The starting design was a 76-residue helical minibinder against the agglutinin domain-containing protein of Pseudidiomarina aestuarii. Its second helix lay across a patch of target strands and the loops around them. All structures and binding effects described here were computed, and none was measured in a laboratory.

Target sequence: MEFLPKTIAYEGKTYSIHHLHPTNWVLKLSCGKEIKAFIQFRSHCYTDSKPPASREALLLYDLDGNARYFCTKRYRLSRRLKSWFLNWSGEICFLSPTERGHQHWIVVESDEGEQVKVVFKITPNIKDDEGVMIVVKTVHAYEWTKPPIYPDDDHLPFSVLVKGTAERQKPVPRKNRGGV

Starting binder sequence: RLSRAFRRFLKLFLRAAGADVDFDDDVDDEDLYYYFIYYLANDSLETSLRRVRAVAGDFTPEEARRFEAYVRRYYQ

Predicted complex (target, then binder):
């Protein structure tokens, strides 16, 4: 199991991964409250499950030991994650129905006009009773003109999600008990 | 997927770090890993190695050496 690297050498270039190392952000909510967020990133933010069609494949392994391939498109999008999160206070987050543990996602537009899905998990901070922890799971562009949205997806504003999470008790490792 | 030994190491390391969480067999492996990273990112190499050494007796010498080398890699 490998930590995120400091850099990736690919096709004669060096790509810094520094922007994806664990860090703290301050999220300013629409009500004026500031919430400290400890941010971590999964390697899926700069890798894809499929090798590139016409470029060299650079094999990397994710946390689960699955083969991944460095993806320059995802890497470029990952450089925007901080600015997107810091400006999301009024944006709508959706719940993913595909896991027992809740994941959230937001769609944004890239500088190149692409529709981009960002998937993340948010929990109360394990140590800071007033903070949150965020794991950014993936960032990727859709090939369609808009991402698919299921008619009955639950949703709420990002600011409401952050505030509600920060006001909860410390994380309990038994998150799957009781379901929902 | 985490190996049994590595999952046990993460739980013991977090307990040595003073994490106030009740771990059991249904704890999500991803949560354990990111809790571990939280402590690595916010504490020194020296502090983290003390935690590795505090739990080393629960493992074979080879396992303990691998866990220490793993923790050292985070700070490289």
């Amino acid at each position: 199991m490998e930590f995120l690297p400091k850099t990736i050498a690919y096709e004669g270039k060096t790509y810094s991964i520094h922007h994806l190392h664990p860090t703290n952000w301050v999220l300013k909510l629409s009500c004026g409250k500031e919430i400290k967020a400890f941010i971590q990133f999964r390697s899926h933010c700069y890798t894809d499950s499929k090798p590139p069609a016409s470029r060299e494949a650079l094999l990397l392994y994710d946390l689960d030991g699955n083969a991944r391939y460095f993806c320059t498109k995802r890497y470029r999008l990952s450089r925007r994650l901080k600015s997107w999160f810091l400006n999301w206070s009024g944006e709508i987050c959706f719940l993913s129905p595909t896991e027992r543990g809740h994941q959230h996602w937001i769609v944004v537009e890239s500088d190149e006009g692409e529709q981009v899905k960002v998937v993340f998990k948010i929990t109360p901070n394990i140590k800071d009773d007033e903070g949150v922890m965020i794991v950014v799971k993936t960032v990727h562009a859709y090939e369609w003109t808009k991402p698919p949205i299921y008619p009955d997806d639950d949703h709420l504003p990002f600011s409401v999600l952050v505030k509600g999470t920060a006001e909860r008790q410390k994380p309990v490792p038994r998150k799957n008990r009781g379901g929902v | 997927r985490l190996s049994r030994a590595f999952r046990r190491f993460l739980k013991l390391f977090l307990r040595a770090a003073g994490a106030d969480v009740d771990f059991d067999d249904d704890v999500d492996d991803e949560d354990l890993y990111y809790y571990f990273i939280y402590y690595l990112a916010n504490d020194s190499l020296e502090t983290s190695l003390r935690r590795v050494r505090a739990v080393a007796g629960d493992f074979t010498p080879e396992e303990a050496r691998r866990f220490e080398a793993y923790v050292r890699r985070y700070y490289q």

On helix 2, the binder's Y33, I37 and L40 faced a largely hydrophobic area formed by target M1, F3, P22 and L63. Binder Y34 sat over target Q40 and V135, while binder Y35, Y38 and Y39 gathered around target I126 and its neighbours. Binder E30 and D31 formed salt bridges with target K137 and K121. Helices 1 and 4 added contacts with the target's N-terminus.

The first variant carried Q76→W at the binder's C-terminus, where the glutamine had hydrogen-bonded through its backbone to target K6. Compared with the starting design, it showed no appreciable change in predicted affinity. W76 kept the same bond, which needs no particular side chain, and the indole found no packing partner on the target. The starting design remained the baseline, the best design so far.

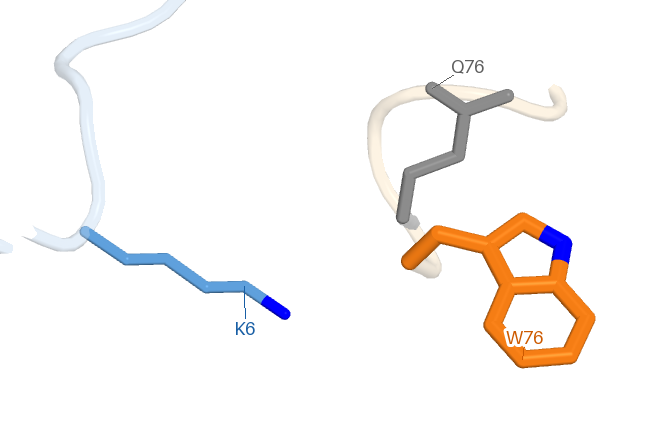
Q76→W beside target K6, with the old side chain in gray, the new one in orange and target residues in blue. These views use one predicted model apiece and draw its polar contacts as dashes; the discussion ignores those that don't recur across predictions.

I37→Y replaced a helix 2 residue that had packed against target F3, P22 and Q40. The computed verdict was a severely impaired binder. The variant could not be placed on the target with confidence, so there were no reliable new contacts to read. Most likely the long, rigid ring did not fit the space that isoleucine had filled. It was dropped.

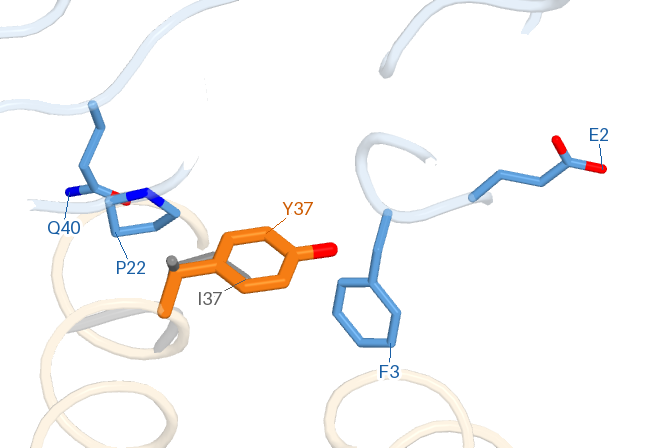
I37→Y laid onto the earlier design's pose, with target E2, F3, P22 and Q40.

Y33→I, one turn earlier on that helix, changed a residue resting on target M1 and L63. Following this substitution, the binder was predicted to bind less tightly. I33 still reached both partners, and binder Y34 picked up target L63, but binder L2 lost its contact with target M1. A broad aromatic face may cover this area better than a compact, branched side chain. Tyrosine stayed.

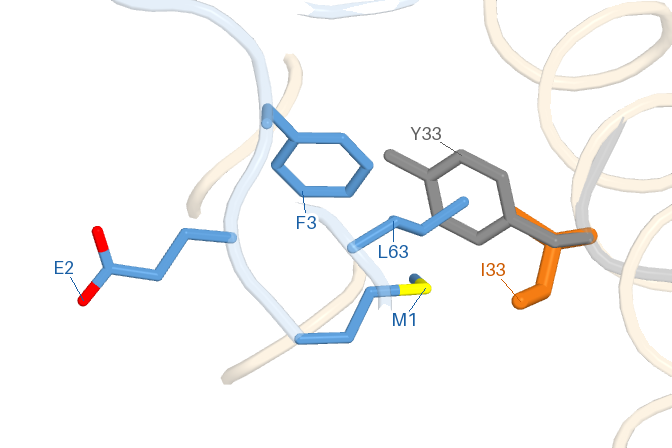
Y33→I with target M1, E2, F3 and L63.

D28→N and L40→A were made together. Binder D28, in a loop, had only grazed target K121, while L40 on helix 2 had packed against target F3. Relative to the baseline, the pair brought a large loss of predicted affinity. No dependable binding pose emerged. Removing hydrophobic cover from target F3 is a plausible cause, but the lost negative charge could also have mattered, and neither substitution was tested alone. Both were discarded.

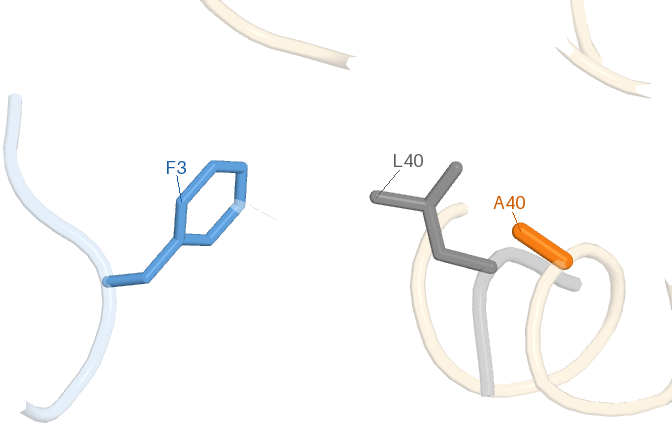
L40→A laid onto the earlier design's pose, with target F3.

I37→V shortened the binder side chain that sat against target F3, P22 and Q40. The prediction was a roughly equivalent binder. Valine kept all of those partners, while binder Y33 gained a contact with target F3 and binder Y34 with target L63. Valine shares isoleucine's branch at the beta carbon, which suggests that the part near the backbone did most of the useful packing. The baseline kept isoleucine.

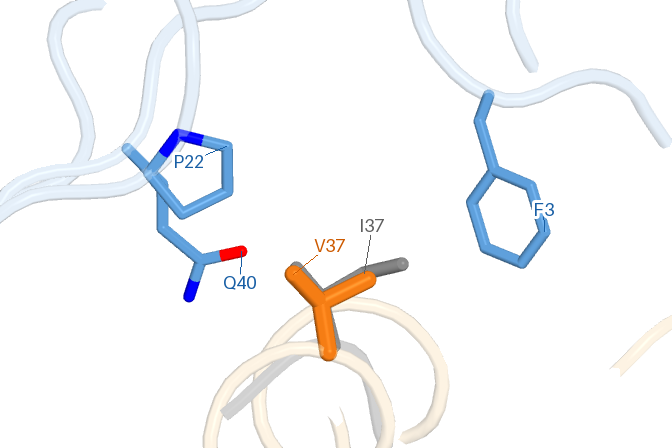
I37→V with target F3, P22 and Q40.

Y34→F removed the hydroxyl from a helix 2 residue that had packed on target Q40 and V135 and made a backbone hydrogen bond to Q40. With this change, the binder was expected to bind about as tightly as the baseline. F34 preserved those interactions and also touched target F41, R42 and L63. The hydroxyl appeared dispensable, and the wider set of contacts brought no evident benefit, so the substitution was not adopted.

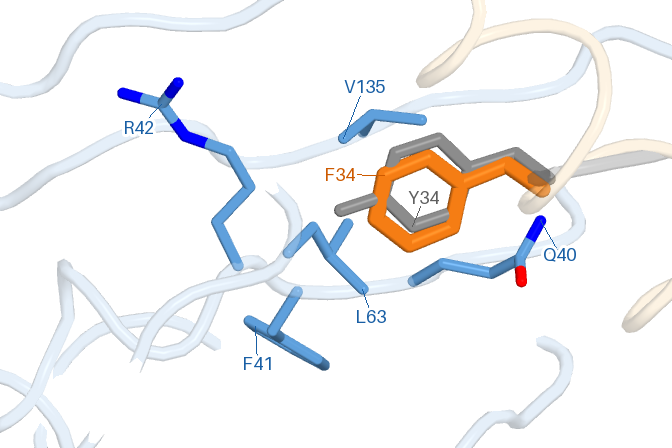
Y34→F with target Q40, F41, R42, L63 and V135.

The next variant combined Y39→F on helix 2 with Y74→F on helix 4. These binder tyrosines had packed against target I126 and F3, respectively. Against the baseline, it showed a gain in predicted affinity. F39 held on to target I126 and added K127, while F74 stayed on target F3. Phenylalanine may suit these nonpolar contacts because it has no hydroxyl to strip of water, though the gain could not be assigned to either position. Both substitutions entered the baseline.

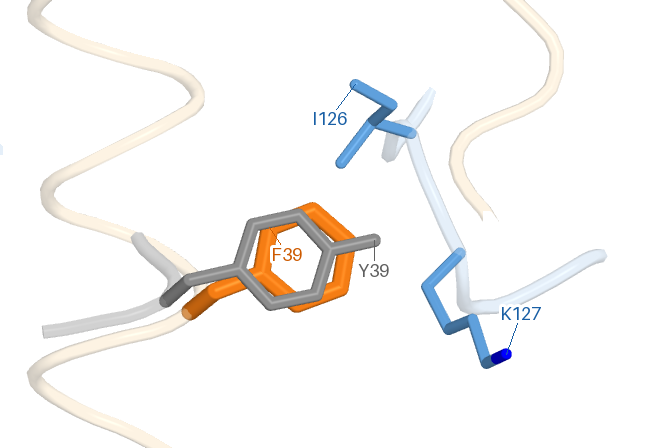
Y39→F with target I126 and K127.

L2→W enlarged a residue in the binder's N-terminal loop that had leaned on target M1. The modelled result was an improved binder. W2 still packed on M1 and now hydrogen-bonded to the backbone of target L63. Binder R1 also gained a contact with target G65, and binder Y70 with target M1. Tryptophan offers both a broad nonpolar face and a ring NH donor, a combination that probably suited a methionine lying near an available backbone carbonyl. W2 was carried forward.

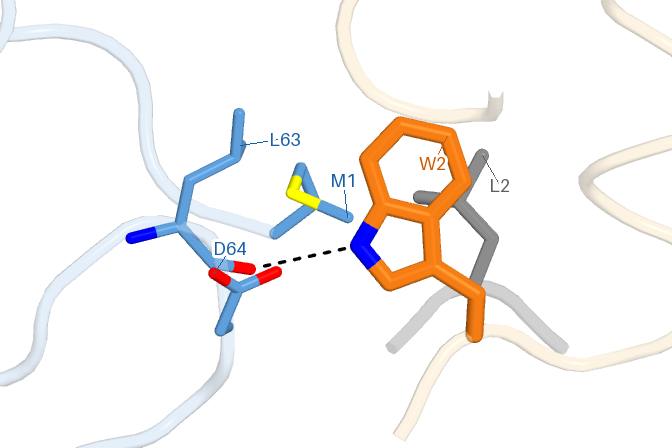
L2→W with target M1, L63 and D64.

Y34→E and Y70→R exchanged two binder aromatics for charged residues. In this baseline, Y34 had lain on target Q40, L63 and V135, and Y70 of helix 4 on target M1 and F3. After these substitutions, the binder was predicted to hold the target less tightly. E34 formed salt bridges with target R42 and K121 but left L63. R70 kept its packing partners and hydrogen-bonded to the backbone of target M1, while binder W2 lost its bond to target L63. The new polar contacts may not have repaid the cost of placing charges against nonpolar surface, but either substitution could have been responsible. Neither was kept.

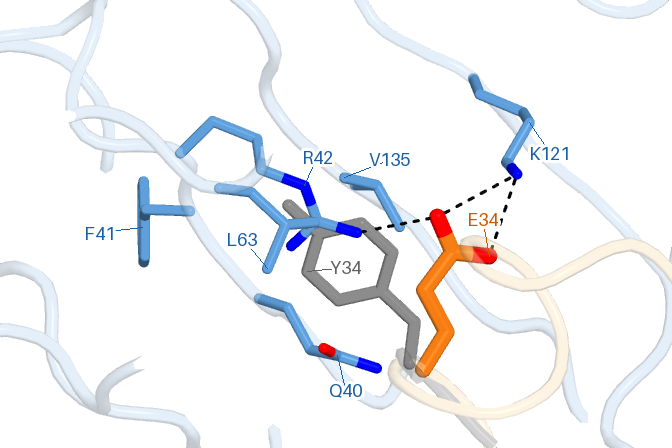
Y34→E with target Q40, F41, R42, L63, K121 and V135.

Y34→S, made alone, removed the binder ring that had covered target Q40, L63 and V135. In comparison with the baseline, predicted affinity was essentially unchanged. S34 gave up that packing but retained the backbone bond to target Q40 and added a hydrogen bond to target R42. Nearby, binder Y33 packed on target R42 and binder Y35 bonded to the backbone of target P124. These contacts may have made up for the missing ring. Y34 remained in the baseline.

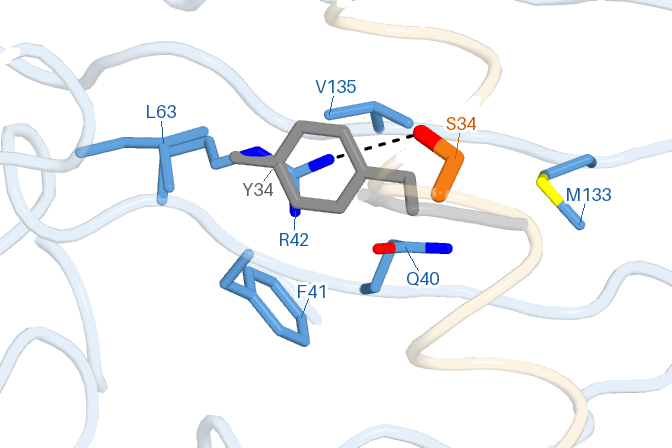
Y34→S with target Q40, F41, R42, L63, M133 and V135.

I37→L changed the shape, but not the size, of the binder residue set against target F3, P22 and Q40. It was computed to be a poorer binder. L37 touched only F3, having lost P22 and Q40. Leucine branches one carbon farther from the backbone. Together with the valine and tyrosine results, this pointed to a site that prefers a compact, beta-branched side chain. Isoleucine was retained.

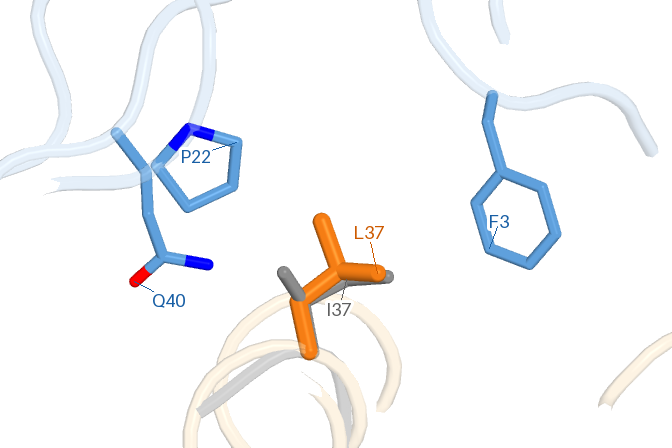
I37→L with target F3, P22 and Q40.

D26→E lengthened an acidic residue in a binder loop that had been in only marginal contact with target R100. The resulting binder was expected to bind much as the baseline did. E26 likewise only brushed R100, so the extra methylene apparently offered nothing at this edge of the interface. The baseline was unchanged.

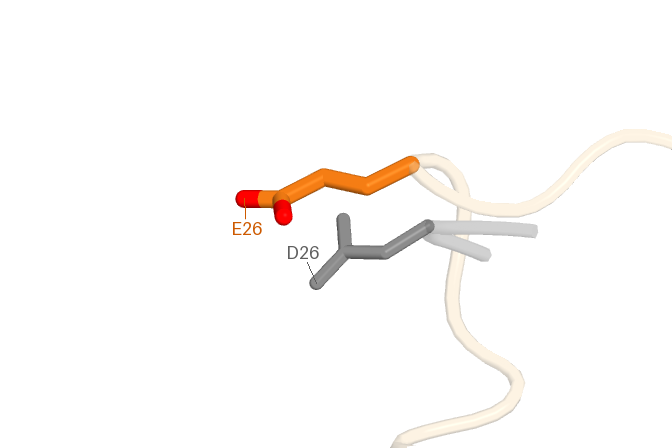
D26→E, with no target residue close enough to be drawn.

D20→K reversed the charge of a binder loop residue that had made no consistent contact with the target. Compared with the baseline, this variant gained predicted affinity. K20 formed a salt bridge with target D129, packed along target I126 and K127, and hydrogen-bonded to the backbone of both. Binder N42 also came to rest on target F38. This target loop carries the acidic D128 and D129, so an aspartate may have been repelled where lysine could offer a complementary charge and a long aliphatic stem. K20 joined the baseline.

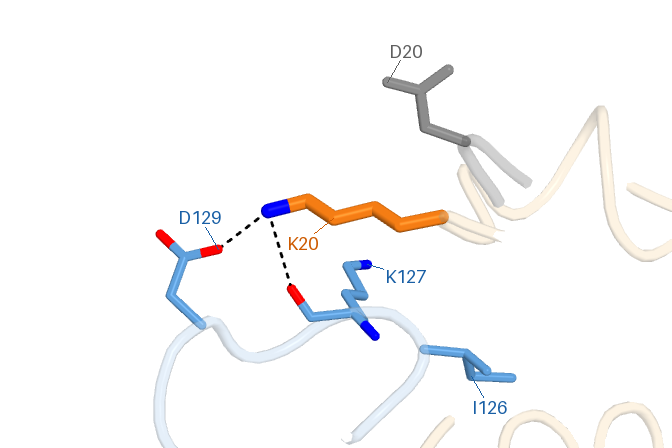
D20→K with target I126, K127 and D129.

Y34→A left only a methyl group where the binder's tyrosine had packed on target Q40, L63 and V135. The predicted verdict was an impaired binder. A34 kept just the backbone bond to target Q40. Binder K20 lost part of its hold on target I126 and K127, and binder E30 traded its salt bridge with target R42 for one with K137. Although serine had been tested on an earlier baseline, the comparison suggested that losing the ring was tolerable when a side-chain hydrogen bond took its place, which alanine cannot supply. The substitution was set aside.

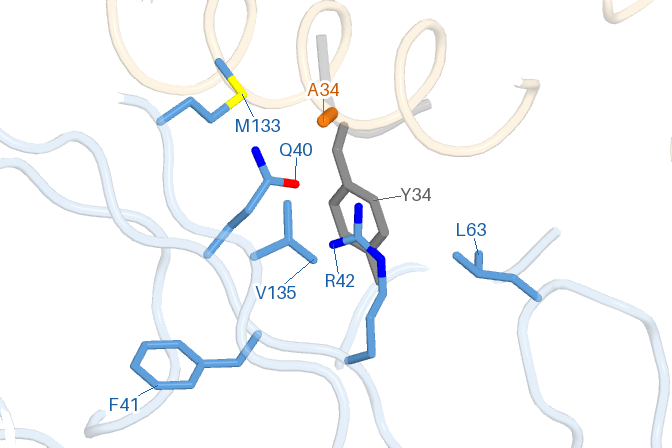
Y34→A with target Q40, F41, R42, L63, M133 and V135.

F6→M was paired with I37→L. Binder F6 on helix 1 had packed against target M1, and binder I37 against target F3, P22 and Q40. Following these substitutions, the binder was modelled as binding less tightly. M6 made no stable target contact, and L37 again reached only F3. Binder W2 lost its bond to target L63, and binder Y70 came away from target M1. Since I37→L had already lowered predicted affinity alone, it may account for the loss, leaving the effect of F6→M uncertain. Neither was carried forward.

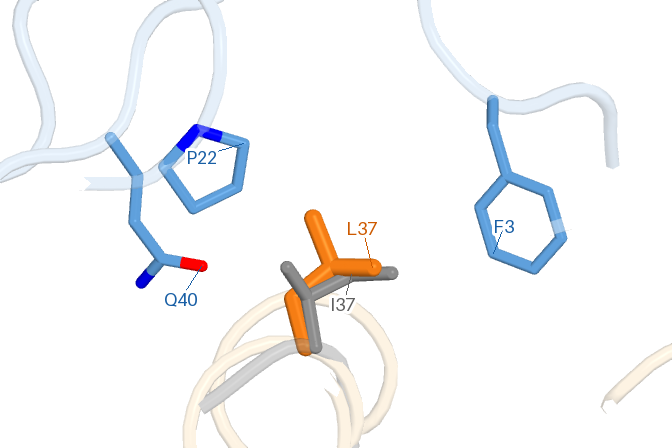
I37→L, from the variant that also carried F6→M, with target F3, P22 and Q40.

The best design overall carried L2→W, D20→K, Y39→F and Y74→F. It was predicted to bind far better than the starting design, and its interface was modelled with confidence.

Final binder sequence: RWSRAFRRFLKLFLRAAGAKVDFDDDVDDEDLYYYFIYFLANDSLETSLRRVRAVAGDFTPEEARRFEAYVRRFYQ

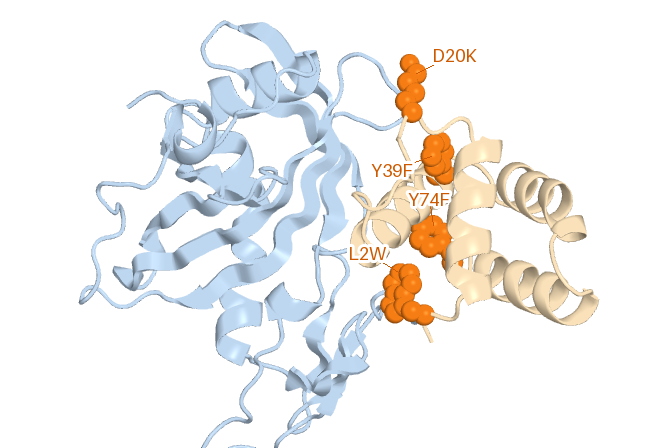
The final complex, with the target in pale blue, the binder in pale orange and the side chains that differ from the start as orange spheres.

For this target, the predictions favor thorough hydrophobic cover of its M1, F3, P22 and L63. On the binder, that means isoleucine or valine at 37, an aromatic at 33, and tryptophan at 2, where it can also bond to the target backbone. Binder F6, L40 and Y70 belong to the same patch and seem worth keeping, although each was changed only alongside another substitution. Binder position 34 accepts either an aromatic ring over target Q40 and V135 or a serine bonded to target R42.

Around target I126 to D129, the predictions favor lysine at binder position 20 beside the aromatics at 35, 38 and 39. Phenylalanine at 39 and 74 is supported as a pair, while binder Y35, Y38 and the acidic E30 and D31 made contacts that were never directly tested. The substitutions at binder positions 26 and 76 offered no predicted advantage. The models argue against tyrosine or leucine at 37, isoleucine at 33, alanine at 34, and the combinations D28→N with L40→A and Y34→E with Y70→R.